A phenylalanine on a loop of the target, a TfoX N-terminal domain-containing protein from Actinomycetota, sits among several side chains of an 89-residue helical minibinder. Nearby, the target offers methionines and aromatic residues, along with charged partners for salt bridges.

Target sequence: MGYDVDLADRLRAQLSRSGEPFIERAMFGGLGFMLGGHMAVAASGAGGLLLRCAPDDTEARTEASGVERFEMRGRPMNGWLHVSREVVADDEALARWVAVGTSYAAGLPPKTGEA

Starting binder: SEEEEELISRLSWKERMEFMILLAAAEDLYYDGDLEGVDEVLEDYVALARKSPARRAQALKGARLLAREPELREFAEEIARRLERAMRQ

Here is the predicted structure of the unmutated complex.
């Protein structure tokens, strides 16, 4: 089964307008948008936005309604957030959260030097 | 396989994304040359895979998807070997 196609279309439109090169990679029931070989954002199979963020910002960002982080082995995992479908239904909110993910990914060293 | 996809379909999106996130972290560490970090993340990946047949199926599919990238094929094979060893325990 696939990802939220409407959200994916909206993400593609925003990233295309930025002019920053990106690649789409479907995996794990979502559609990821890769900048420099790093996933910046993804359309989730549940109809929300997956994004990367600075690890130190993760906990603070979960204070916003509809924003969750992941846990591994019962411990919080930093650097990744899920923003609910309800929150990102608003175009301005989507743009703000997308910018968090893309800004973080763009700051990472490119993989293999050719992206 | 159809059996594998049926097992994976039992997982929530959140459960599937846990595997994606761990693989993404491992890939980044691999490119950085941080092999100790890779080992720690892959221990989590394997531990997650051991929790159920559905998770094992997702983990194996994740390794195969990673193997589609030529630069990551050897890395993906190591992940698969770790998964296979874990299943024999």
């Amino acid at each position: 089964m696939g990802y939220d196609v409407d959200l994916a279309d909206r993400l593609r439109a925003q990233l295309s307008r930025s002019g920053e090169p990106f690649i789409e990679r479907a995996m794990f029931g979502g559609l990821g948008f890769m900048l420099g070989g790093h996933m910046a954002v993804a359309a989730s199979g549940a109809g929300g936005l997956l994004l990367r963020c600075a690890p130190d910002d993760t906990e603070a960002r979960t204070e916003a309604s509809g924003v969750e982080r992941f846990e591994m082995r019962g411990r919080p995992m930093n650097g990744w957030l899920h923003v609910s479908r309800e929150v990102v239904a608003d175009d301005e909110a989507l743009a703000r959260w997308v910018a968090v993910g893309t800004s973080y990914a763009a700051g990472l060293p490119p993989k293999t030097g050719e992206a | 396989s159809e059996e594998e996809e049926e097992l994976i379909s039992r997982l929530s999106w959140k459960e599937r994304m846990e595997f994606m996130i761990l693989l993404a972290a491992a890939e980044d560490l691999y490119y950085d040359g941080d092999l100790e970090g890779v080992d720690e993340v892959l221990e989590d990946y394997v531990a997650l895979a051991r929790k159920s047949p559905a998770r094992r199926a997702q983990a194996l599919k994740g390794a195969r998807l990673l193997a589609r990238e030529p630069e990551l094929r050897e890395f993906a094979e190591e992940i698969a070997r770790r998964l296979e060893r874990a299943m024999r325990q």

Every structure and every effect on binding here is a computer prediction, not a measurement. Each variant makes substitutions in the reference, the best binder so far, and replaces it only by ranking higher.

## Position 20

What does M20W do in the binder's second helix?

It is predicted to improve binding, and the variant becomes the reference. Methionine touches the target's loop phenylalanine, F28, and M39. Tryptophan keeps both and reaches target M27, G30, L31, G32, A42 and L50. Its broad ring probably fills space left open by the small glycines and alanine.

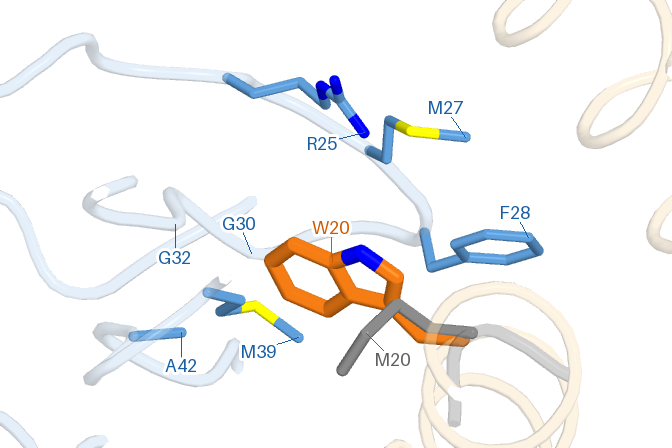
M20W, with the old side chain gray, the new one orange and target residues blue, including M27, F28, M39 and A42. Each close-up shows one of several predicted models, with close polar atoms joined by dashes; the description keeps to bonds found in a majority of the models.

## Position 65

How does L65F fare in the fourth helix?

The variant ranks far lower. Leucine rests against target M27, while phenylalanine touches R25 too. Elsewhere, binder M17 trades target F28 for L50, and binder L48 leaves target M72, suggesting that the bulkier ring shifts the binder's seating.

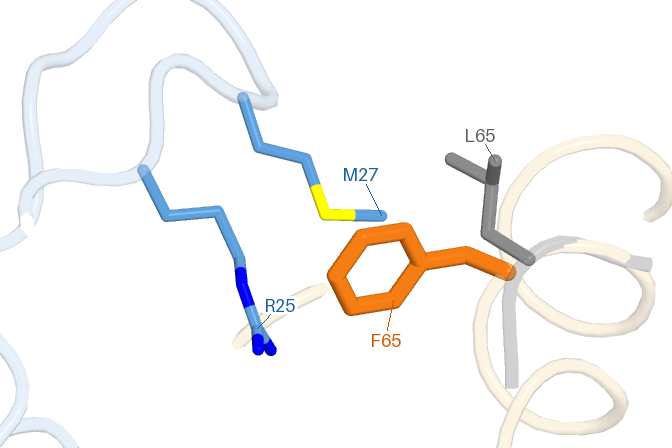
L65F beside target R25 and M27, with the old binder overlaid on the new pose.

## Position 19

What follows from F19L in the second helix?

The modelled interface improves, and the substitution is kept. Both side chains lie against target F28. Binder W13 gains target G45, and binder I21 takes over from L48 against target M72. The smaller leucine may let the helix settle more comfortably.

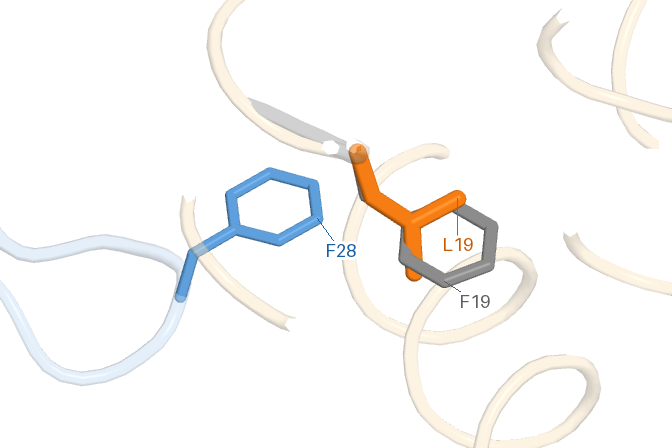
F19L next to target F28.

## Positions 15, 18, 24 and 58

What happens when E15Q, E18K, A24T and Q58S come together?

This variant ranks higher, so all four carry forward. Binder residue 18 exchanges packing against target M72 for a hydrogen bond to the backbone of target E71. Threonine 24 meets target W80 as alanine does, serine 58 withdraws to only graze target F28, and position 15 has no lasting contact either way. No substitution can be credited individually.

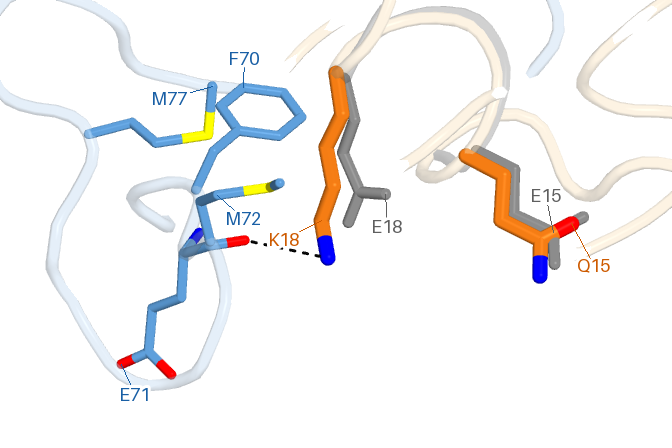
E18K and E15Q, with target F70, E71, M72 and M77.

## Position 31

Does Y31L, late in the second helix, make a difference?

It is predicted to impair binding. Both side chains lean on target K111, so the contacts alone do not explain the loss. An aromatic ring may simply suit the positively charged lysine better.

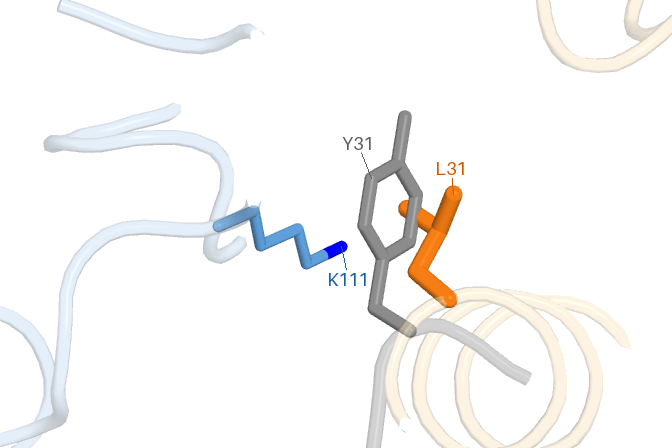
Y31L beside target K111.

## Position 25

What is the effect of A25M in the second helix?

The ranking is essentially unchanged. Alanine has no steady partner, whereas methionine reaches target W80, and binder I21 picks up target L50. The extra packing brings no evident benefit, and alanine stays.

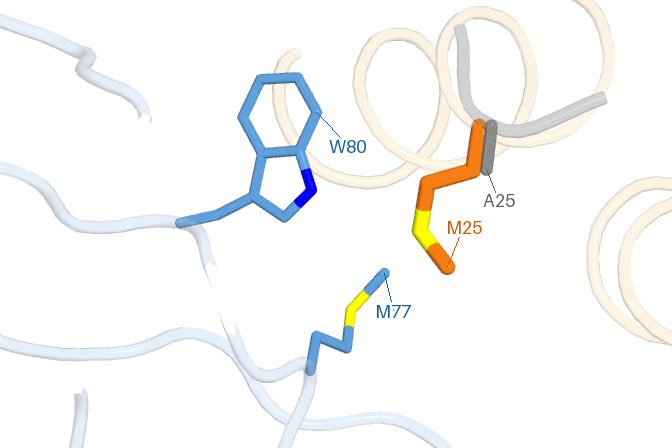
A25M with target M77 and W80.

## Position 14

How does K14R compare with the reference?

It is predicted to be harmless, though no help. From early in the second helix, either side chain forms a salt bridge with target E68, which seems to accept both positive groups.

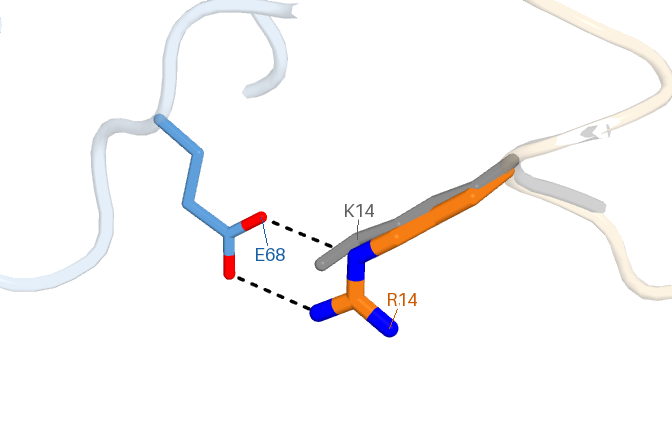
K14R beside target E68.

## Position 44

What does D44L do in the third helix?

The variant ranks about level with the reference. Leucine keeps the contact with target M72 but gives up aspartate's salt bridges to target R73 and R75. These loop charges may contribute little, perhaps because water competes for them.

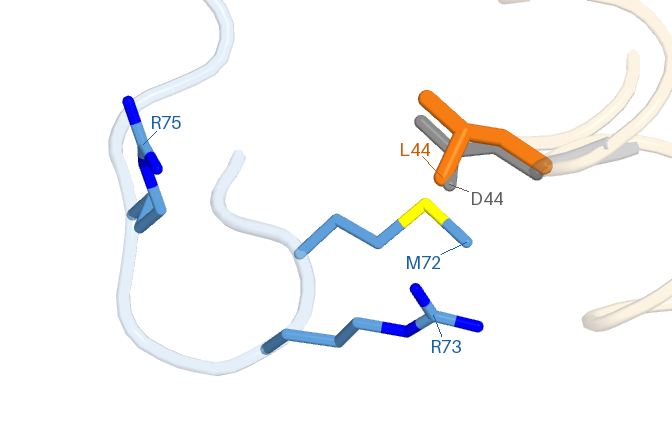
D44L with target M72, R73 and R75.

## Positions 19, 44, 47 and 58

How do L19I, D44E, A47E and S58Q fare together?

The modelled interface deteriorates sharply. Binder I19 and Q58 touch target F28, E44 lies against target M72 and R73 without salt bridges, and binder E47 finds no partner. Despite some new packing, binder M17 and L23 lose target F28, and binder W13 loses target F70. Since D44L sheds the same bridges harmlessly, disturbed packing is the likelier cause.

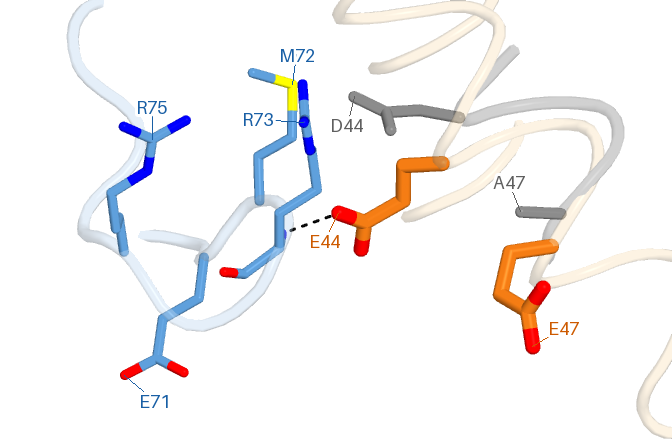
D44E and A47E, with target E71, M72, R73 and R75.

## Glutamate at position 20

What comes of W20E?

It is predicted to be very harmful. Of tryptophan's target partners, glutamate retains only M27 and F28, and binder M17 and L23 also slip off F28. The shorter side chain probably leaves the pocket unfilled while bringing a charge into nonpolar surroundings.

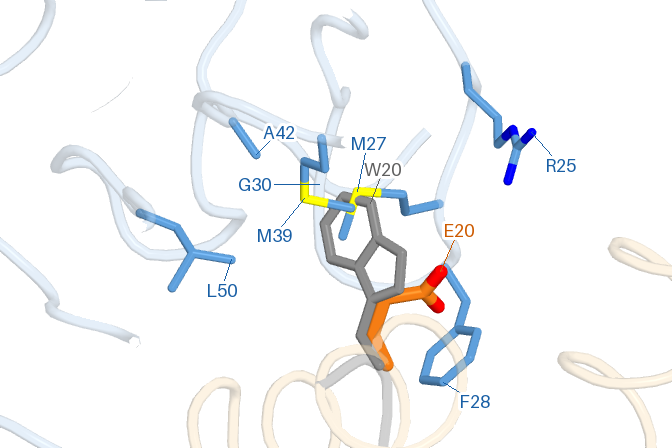
W20E with target residues including M27, F28, M39 and L50.

## Phenylalanine at position 20

And what about W20F?

This variant ranks lower. Phenylalanine touches target F28 and L50 but misses the rest of the pocket. It suffers less than glutamate, suggesting that nonpolar character helps but that the full fit takes tryptophan's larger ring system.

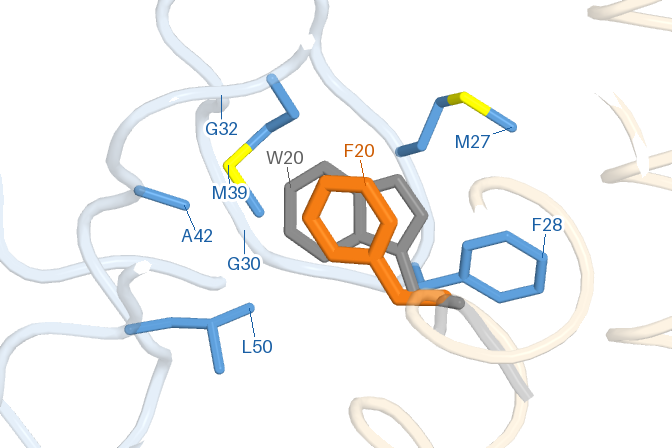
W20F with target residues including F28, M39, A42 and L50.

## Glutamate at position 17

How does the second helix take M17E?

Predicted binding hardly changes. Methionine lies against target F28 and F70. Glutamate keeps F70, swaps F28 for L50 and hydrogen-bonds to target S44 and H82. Those polar partners may offset the cost of placing a charge in the interface.

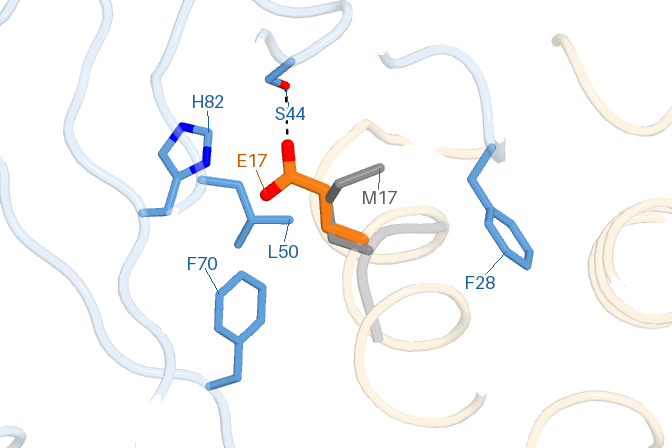
M17E among target F28, S44, L50, F70 and H82.

## Isoleucine at position 17

Does M17I alter the ranking?

It ranks about the same as the reference. Isoleucine likewise holds target F70 and trades F28 for L50, without hydrogen bonds. The position appears tolerant of varied chemistry, and methionine remains.

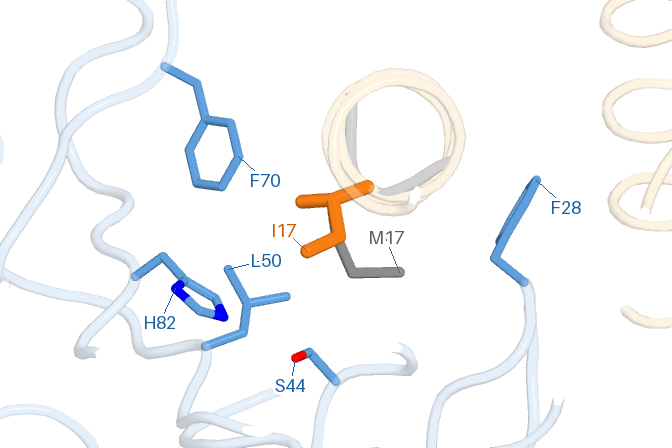
M17I among target F28, S44, L50, F70 and H82.

## Positions 18, 19, 66 and 69

What do K18R, L19F, L66R and E69R do in combination?

They are predicted to impair binding severely. Binder R18 keeps the backbone bond to target E71, F19 still meets target F28, and binder R66 has no stable contact. In a binder loop, E69R turns a salt bridge with target R25 into a meeting of like charges, although it gains a bridge to target E114. Binder W20 also loses target G30 and L31. Repulsion, a looser pocket and the reversal of F19L could all contribute.

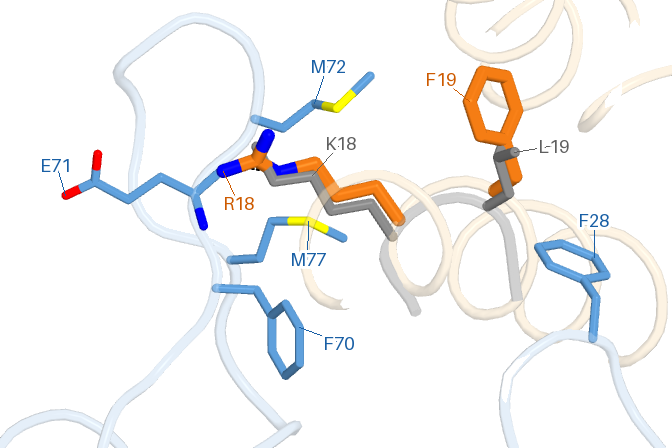
K18R and L19F, with target F28, F70, E71, M72 and M77.

## Positions 16, 20, 44 and 45

Where does a variant with R16L, W20N, D44I and Y45V land?

It ranks far below the reference. The binder cannot be placed reliably, so its new contacts are unknown. Losing the pocket-filling tryptophan is a plausible cause, but binder R16 and Y45, both near target F28 in the reference, change too.

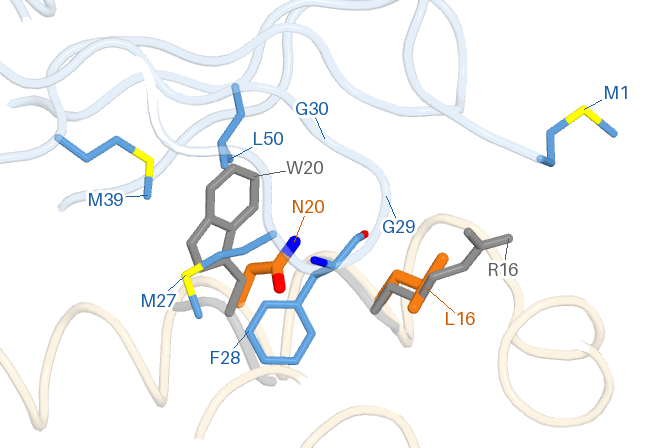
W20N and R16L overlaid on the earlier pose, with target residues including M27, F28, M39 and L50.

## Positions 14, 19, 44 and 45

What results from K14R, L19M, D44G and Y45S?

The modelled interface deteriorates greatly. Binder R14 and M19 keep their respective target partners, E68 and F28. Binder G44 loses aspartate's salt bridges and its packing on target M72, while S45 lacks tyrosine's light touch on target F28. Adjacent glycine and serine might destabilize the third helix, but the cause is not isolated.

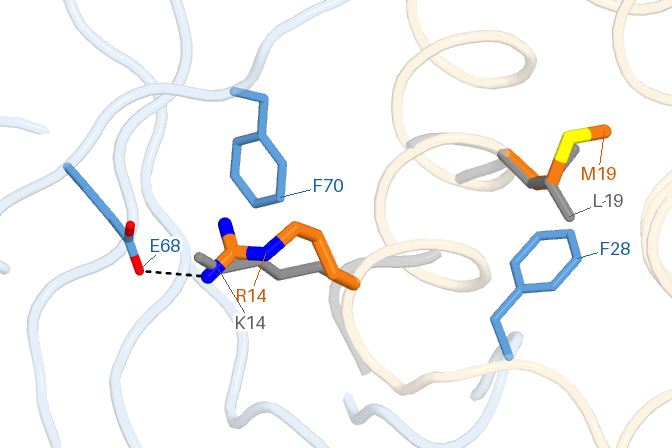
K14R and L19M, with target F28, E68 and F70.

## Positions 19, 28, 44 and 65

How does the binder respond to L19R, D28E, D44L and L65P?

The combination is predicted to be very harmful, and it yields no trustworthy arrangement of the complex. In the reference, binder L19 and L65 cover target F28 and M27 respectively, and binder D28 pairs with target R52 and K111. A charge beside F28, a longer acid or a helix-breaking proline could each be responsible.

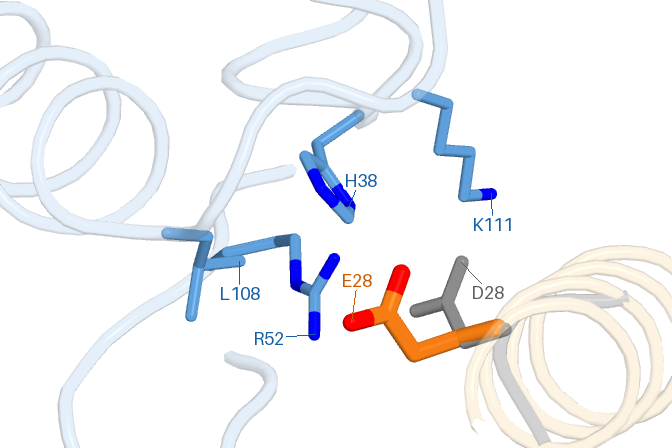
D28E overlaid on the earlier pose, with target H38, R52, L108 and K111.

## What the predictions favor

The best design is the variant with E15Q, E18K, A24T and Q58S, which also inherits M20W and F19L. It ranks far higher than the start, and its interface is predicted with confidence.

Final binder: SEEEEELISRLSWKQRMKLWILLTAAEDLYYDGDLEGVDEVLEDYVALARKSPARRASALKGARLLAREPELREFAEEIARRLERAMRQ

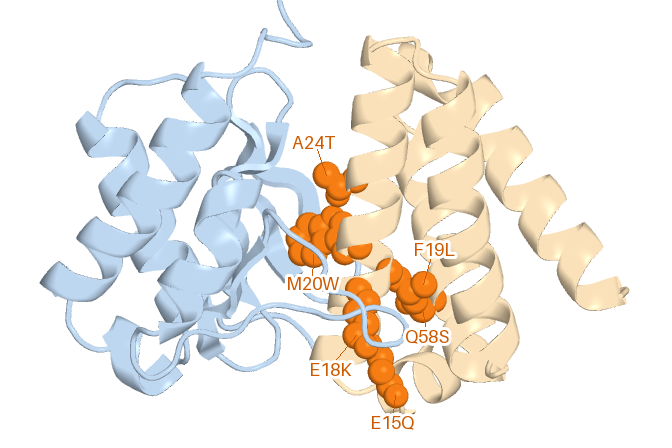
The final complex, with the target pale blue, the binder pale orange and side chains that differ from the start as orange spheres.

The predictions favor an interface carried by the binder's second helix, above all by a tryptophan at 20 filling the pocket lined by target M27, F28, G30 to G32, M39, A42 and L50. Binder R16, M17, L19 and L23 surround target F28, with leucine preferred to phenylalanine at 19. Binder W13, I21 and T24 cover the target's F70 and W80 patch. Tyrosine is favored over leucine at 31, and the binder's acids at 27, 28 and 69 complement target R25, R52 and K111, though none is tested alone.

Binder positions 14, 17, 25 and 44 tolerate the single substitutions tried. The predictions argue against a smaller or charged residue at 20 and a bulky ring at 65. Less certainly, since the evidence comes from combinations, they also disfavor reversing the charge at 69 or putting glycine or proline into the contacting helices.